# Editing a nanobody against a PaaI family thioesterase

The target, a PaaI family thioesterase from Betaproteobacteria: MSARPSPAPARWRSTVPLYIHLGFQLDALDDGRSQVRLKFQPHLGNSRGEVHGGSVAAIVDAAMSQAVRSLVDKALGVATMTMNLTYLAPARGEIVCKGTVIKRGRSVMFAEAEVFGEDGELACRASASYRILPKTVYDGKP

The starting nanobody, numbered sequentially rather than by an antibody scheme: QVQLVESGGGLVQAEGSLRLSCLVSGDIYNSIFMGWYRQAPGKQREFVARISRTGTTKYADSVRGRFTISKDNSKKTLYLQMGSLQPEDTAVYYCRLNFFNDYWGQGTQVTVSS

Here is the predicted structure of the unmutated complex.
Amino acid sequence: MSARPSPAPARWRSTVPLYIHLGFQLDALDDGRSQVRLKFQPHLGNSRGEVHGGSVAAIVDAAMSQAVRSLVDKALGVATMTMNLTYLAPARGEIVCKGTVIKRGRSVMFAEAEVFGEDGELACRASASYRILPKTVYDGKP
Amino acid sequence: QVQLVESGGGLVQAEGSLRLSCLVSGDIYNSIFMGWYRQAPGKQREFVARISRTGTTKYADSVRGRFTISKDNSKKTLYLQMGSLQPEDTAVYYCRLNFFNDYWGQGTQVTVSS
């Protein structure tokens, strides 16, 4: 039996300053699927000490958009068109979000996500659509 | 590829004990949770116990106080210590890993005789 090498650390498909600012950690990214993690931080929490719904929305979009980006040429843009979240339970402690592309179109992709709290319970389920954009040169940018 | 291999099943007398093990061929550190499920003949698979990445445990009411779930990240192994076994605990026990994908083992038979 040949030894399986340790997996290389997962890398973001693109550098995103918001992920660095919020402290998102990428656990895995492969072939239209992602797993993103966020340690609890009080300034990302709500008044009850739970992860704020806006912080959950941010990791949901990160997980799904990166899953989409893993399927498209690096030269193309990916933009969120729609995103719907259902908050099923409080998100406590460290959260983990799994993103999955469920439909692969040329110009639009559809993805889903699940968010789990530190106890392993499903805290949020989401769906979204993403537009695949050609690279565009914009005149007049500063 | 992630594979889960259960062991430790067998035949045991009522009130006896068994310890199940589940060896994982992949990384379990970043799992969302790992757990044990069981299926008796003619019944649906049912939850037994799970443990989160941070060590938070949950048990089915039918096993609470008798079973203990634990894991050893360095050995990539999940355990189920089963005590005070009863004939109703007879089932095939399956290991589950929820990470990136949802992985299941092939199962190990536990038979409790009266």

All structures and binding outcomes here are computed, not measured.

## Design 1

What follows from changing the binder's arginine 50 to phenylalanine and phenylalanine 100 to leucine?

Computed binding is about level, so the starting design stays. In CDR2, position 50 trades a salt bridge with the target's Glu121 for packing on Asp119 and Gly120. In CDR3, the smaller Leu100 still rests on the target's Ala28, Arg33 and Ser34 but loses Asp30 and Lys98.

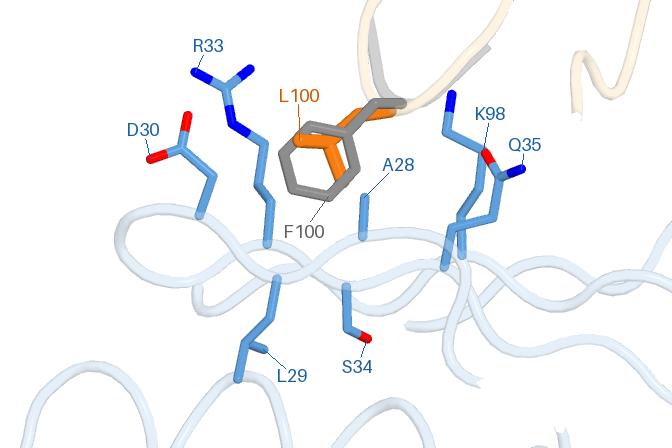
Phenylalanine 100 to leucine near the target's Ala28, Arg33 and Ser34, with the old side chain gray, the new orange and target residues blue. In every panel, a dashed line is a polar contact in that particular model; the description keeps to bonds found in a majority of the models.

## Design 2

What about serine 52 to asparagine with phenylalanine 100 to glutamate?

Predicted affinity decreases sharply, with no reliable pose. Ser52 had hydrogen-bonded to the backbone of the target's Glu118. Glu100 may put a charge where Phe100 packed against the target's Ala28 and acidic Asp30, though either edit could be responsible.

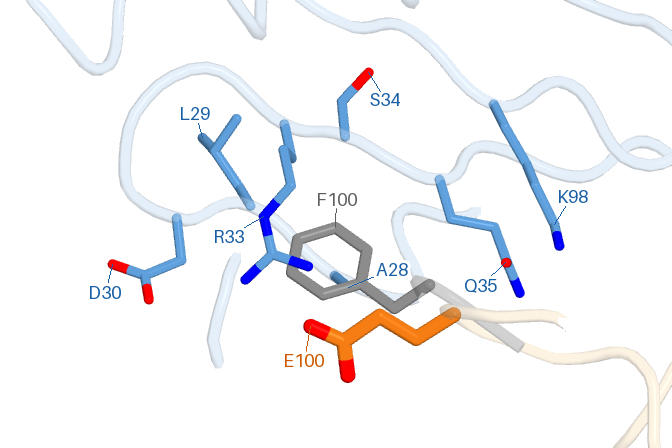
Phenylalanine 100 to glutamate near the target's Ala28 and Asp30.

## Design 3

How do asparagine 30 to tyrosine and serine 52 to threonine fare?

The pair is predicted to bind more tightly and becomes the best design so far. In CDR1, Tyr30 keeps the backbone hydrogen bonds to the target's Gln35 and Arg37, and adds packing and a hydrogen bond with Gln25. Thr52 repeats serine's contacts, so tyrosine's longer reach is the likelier explanation.

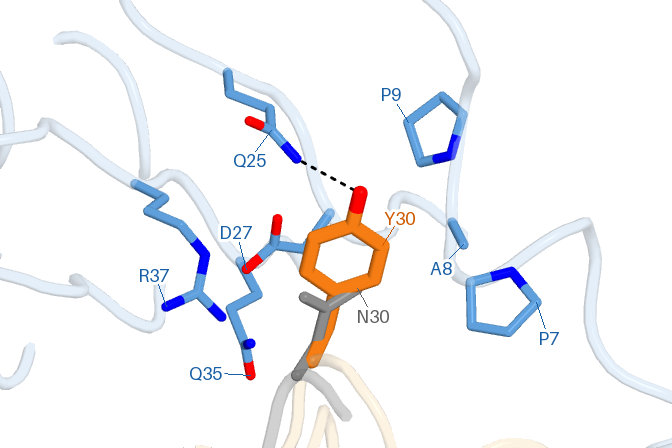
Asparagine 30 to tyrosine near the target's Gln25 and Asp27.

## Design 4

What happens with serine 31 to arginine, threonine 52 to serine and phenylalanine 99 to leucine?

Computed binding goes down steeply, leaving the pose uncertain. Ser52 was tolerated at the start, which points to the other edits. Arg31 may be repelled by the target's nearby Arg37, and Leu99 may not replace the ring's packing on the target's Ala28 and Gln35.

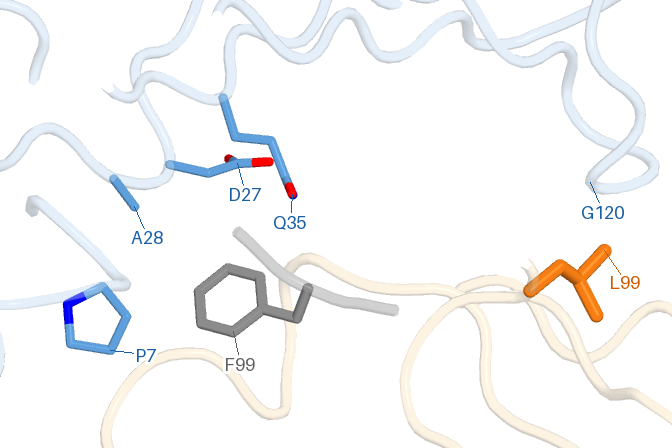
Phenylalanine 99 to leucine, overlaid on the earlier pose, near the target's Ala28 and Gln35.

## Design 5

Where do tyrosine 30 to glutamate, threonine 54 to serine and asparagine 101 to lysine lead?

The calculation strongly disfavors them and settles on no convincing pose. Thr54 had hydrogen-bonded to the target's Glu118, and Asn101 to its Arg33. One plausible problem is Glu30, which replaces a ring lying on the target's Asp27 with a like charge.

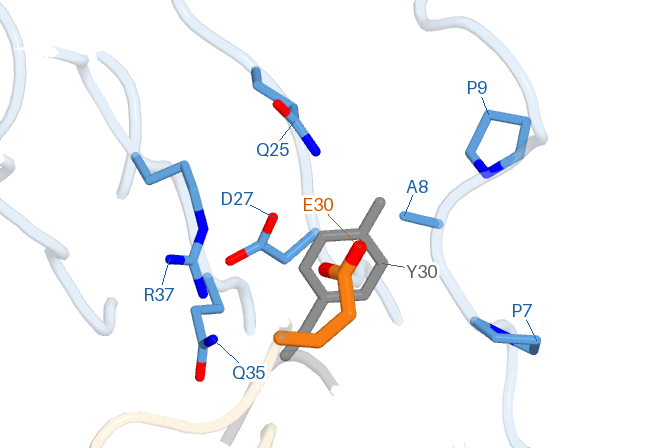
Tyrosine 30 to glutamate near the target's Gln25 and Asp27.

## Design 6

What comes of phenylalanine 33 to proline, asparagine 98 to glutamine and phenylalanine 100 to isoleucine?

This is a much poorer predicted binder, without a dependable pose. Phe33 only grazed the target, but proline could distort CDR1. The CDR3 edits might also disturb Asn98's hydrogen bond to the target's Lys98 and the packing at position 100.

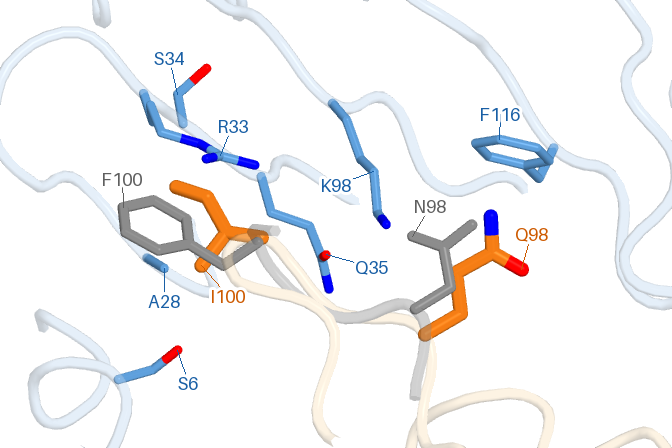
Phenylalanine 100 to isoleucine and asparagine 98 to glutamine near the target's Ala28 and Lys98.

## Design 7

How does the binder respond to threonine 52 to leucine and phenylalanine 100 to tyrosine?

It is predicted to bind more weakly, and its pose shifts. Leu52 packs on the target's Asp119 and Gly120 but has no hydroxyl, and the hydrogen bond to Glu118's backbone disappears. Tyr100 keeps most of phenylalanine's contacts, losing the target's Leu29.

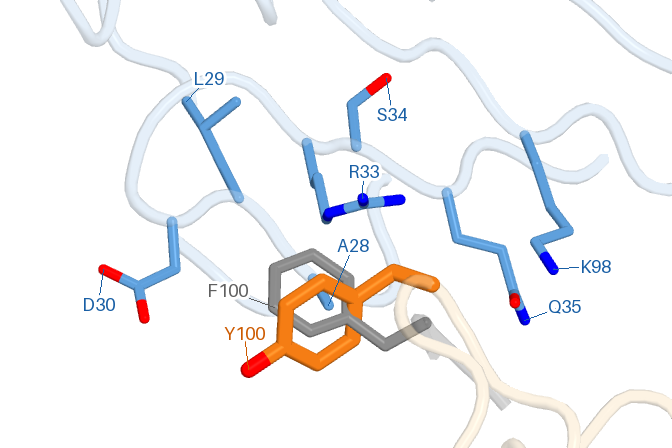
Phenylalanine 100 to tyrosine near the target's Ala28, Leu29 and Asp30.

## Design 8

What about lysine 58 to tyrosine with phenylalanine 100 to glutamate?

Predicted affinity decreases greatly, and the pose is unresolved. Tyrosine cannot reproduce Lys58's salt bridge with the target's Glu121. Glu100 has now accompanied two large drops, suggesting that its site suits a nonpolar side chain.

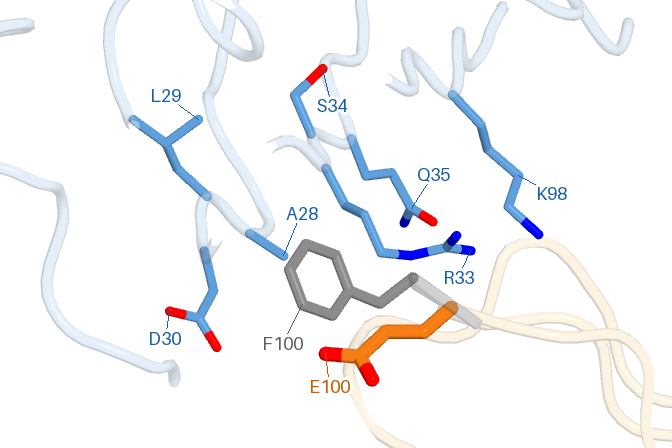
Phenylalanine 100 to glutamate near the target's Asp30 and Arg33.

## Design 9

What follows from threonine 52 to glutamate, phenylalanine 99 to tyrosine and asparagine 101 to tyrosine?

Computed binding goes far down, with no trustworthy pose. Glu52 would bring negative charge to the target's acidic Glu118 and Asp119. The tyrosines could also crowd CDR3, where the earlier side chains met the target's Ala28, Gln35 and Arg33.

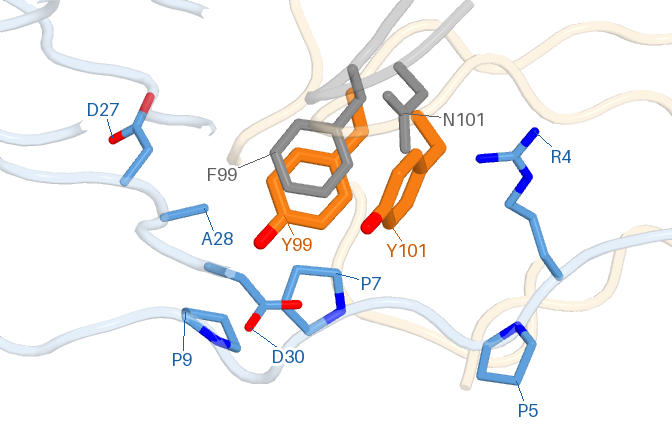
Phenylalanine 99 and asparagine 101 to tyrosine near the target's Asp27, Ala28 and Asp30.

## Design 10

How do isoleucine 32 to valine, phenylalanine 100 to leucine and asparagine 101 to glutamine compare?

The calculation favors them, and all are carried forward. Val32 keeps hydrophobic packing on the target's Val96 and Phe116, Leu100 stays on its Ala28, Arg33 and Ser34, and Gln101 preserves the hydrogen bond to Arg33. Positions 32 and 100 both touch less of the target, so contacts alone do not explain the gain.

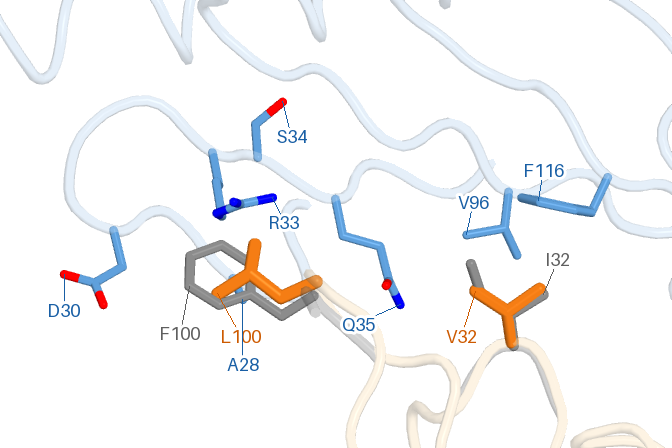
Phenylalanine 100 to leucine and isoleucine 32 to valine near the target's Ala28, Val96 and Phe116.

## Design 11

What do threonine 56 to isoleucine and glutamine 101 to arginine do?

Predicted affinity increases, making this the best design so far. Ile56 packs on the target's Glu118 and Asp119, which threonine only brushed. That may outweigh the loss of Thr52's hydrogen bond. Arg101 still packs on the target's Arg33, despite exchanging a hydrogen bond for a like-charge pairing.

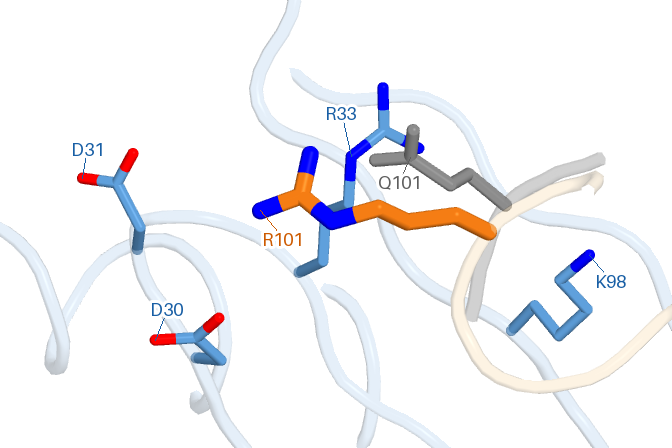
Glutamine 101 to arginine near the target's Asp30, Asp31 and Arg33.

## Design 12

What results from aspartate 27 to asparagine, isoleucine 56 to serine and leucine 100 to methionine?

The design is a poorer predicted binder. Asn27 gains contact with the target's Pro7, and Met100 matches leucine's contacts. The evident loss is at Ser56, seemingly too small to maintain the packing on the target's Glu118 and Asp119.

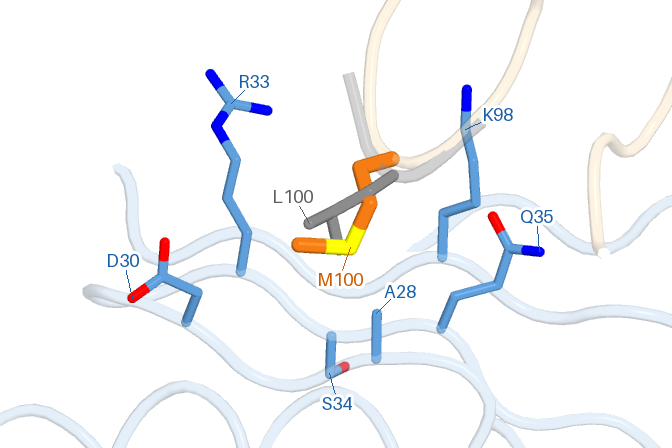
Leucine 100 to methionine near the target's Ala28, Arg33 and Ser34.

## Design 13

How do glycine 26 to tyrosine, tyrosine 30 to arginine and phenylalanine 33 to glutamine fare?

Computed binding goes down. Tyr26 reaches the target's Pro7, while position 33 remains marginal to the interface. Arg30 still packs on the target's Asp27 but loses the backbone hydrogen bond to Arg37, a possible cause.

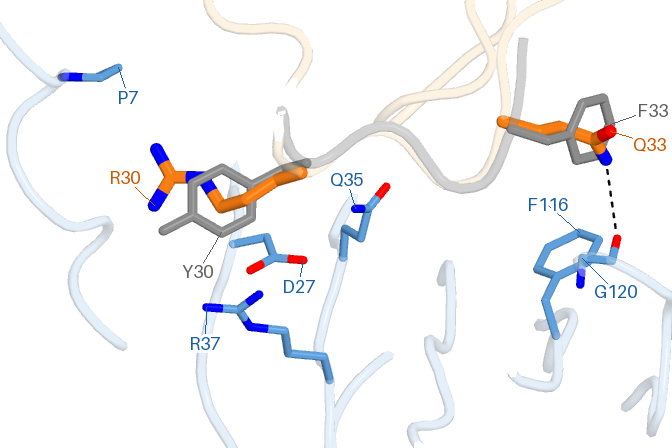
Tyrosine 30 to arginine and phenylalanine 33 to glutamine near the target's Asp27, Arg37 and Gly120.

## Design 14

What happens with tyrosine 30 to leucine, threonine 54 to serine and leucine 100 to phenylalanine?

Together they are predicted to bind more weakly. Phe100 regains the target's Asp30 but leaves Ser34, and Ser54, like threonine, hardly meets the target's Glu118. Leu30, like Arg30, loses the backbone bond to the target's Arg37, hinting that this bond matters.

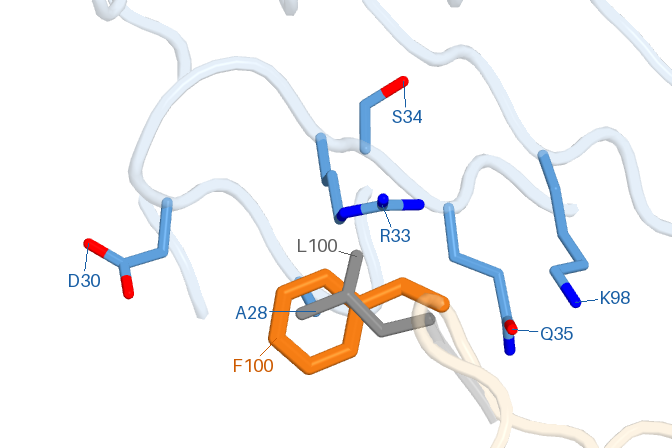
Leucine 100 to phenylalanine near the target's Ala28, Asp30 and Arg33.

## Design 15

What comes of serine 31 to valine, methionine 34 to isoleucine and threonine 54 to serine?

This is a better predicted binder, and the edits are kept. Ser54 now packs on and hydrogen-bonds to the target's Glu118, and Tyr30 packs on the target's Gln25 again. Val31 only skims the target and Ile34 makes no lasting contact. Since Ser54 lacked that bond in design 14, these CDR1 edits may help indirectly.

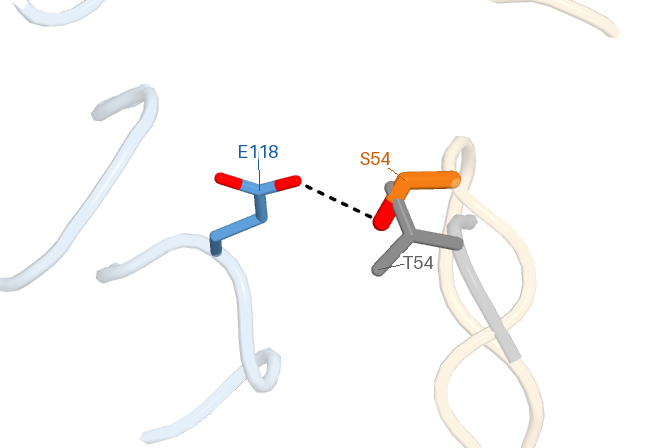
Threonine 54 to serine beside the target's Glu118.

## Design 16

What about valine 32 to aspartate, phenylalanine 33 to leucine and arginine 101 to glutamine?

Predicted affinity decreases steeply, and no pose is credible. Gln101 was tolerated earlier, and Phe33 had little target contact. Suspicion falls on Asp32, which would press a charge against the target's hydrophobic Val96 and Phe116.

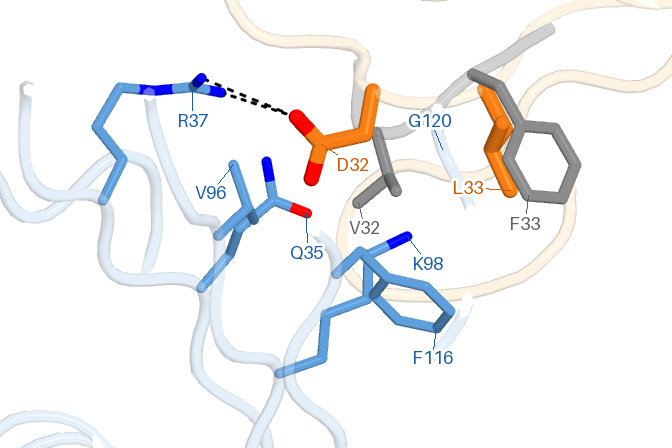
Valine 32 to aspartate and phenylalanine 33 to leucine near the target's Val96, Phe116 and Gly120.

## Design 17

Where do aspartate 27 to alanine and arginine 101 to glutamate lead?

The calculation heavily disfavors them, even though Glu101 forms a salt bridge with the target's Arg33. Ala27 gives up a faint contact with the target's Pro7, and Tyr30 loses its hold on the target's Gln25. The target's Asp30 and Asp31 might repel Glu101, but the contacts do not explain so large a drop.

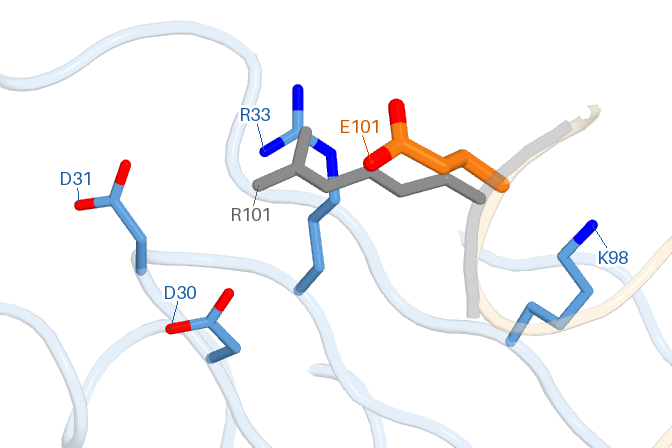
Arginine 101 to glutamate near the target's Asp30, Asp31 and Arg33.

## What the predictions favor

Design 15 is the best overall, with a confidently modelled interface and much stronger computed binding than the start: QVQLVESGGGLVQAEGSLRLSCLVSGDIYYVVFIGWYRQAPGKQREFVARITRSGITKYADSVRGRFTISKDNSKKTLYLQMGSLQPEDTAVYYCRLNFLRDYWGQGTQVTVSS

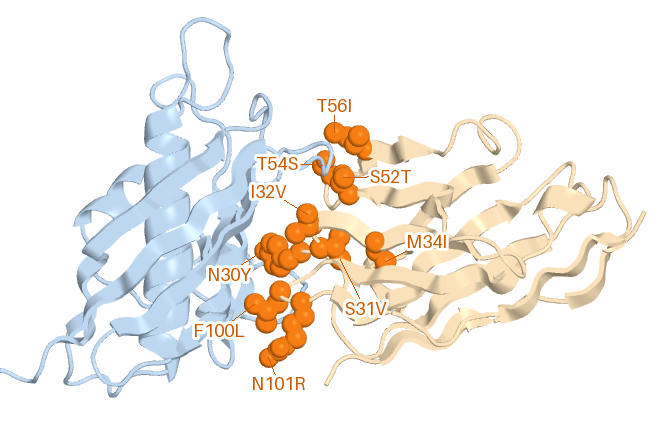
The final complex, target pale blue and binder pale orange, with side chains that differ from the start as orange spheres.

Because edits always came in groups, individual preferences are inferences. In CDR1, the predictions favor Tyr30 across the target's Gln25 and Asp27, with backbone bonds to Gln35 and Arg37. They also favor a compact hydrophobic residue at binder position 32, against the target's Val96 and Phe116.

In CDR2, the target's acidic loop suits small hydroxyl residues at binder positions 52 and 54, with Ile56 for packing. The binder's Arg50 and Lys58 pair with the target's Glu121, though Arg50 appears replaceable, and the binder's Arg53 pairs with the target's Glu94.

In CDR3, the favored arrangement has Asn98 bonded to the target's Lys98, Phe99 and Leu100 on the target's Ala28, and Arg101 against the target's Arg33.

The predictions argue against acidic residues at binder positions 30, 32, 52, 100 and 101, even where a salt bridge can form, and against giving up the packing at position 56.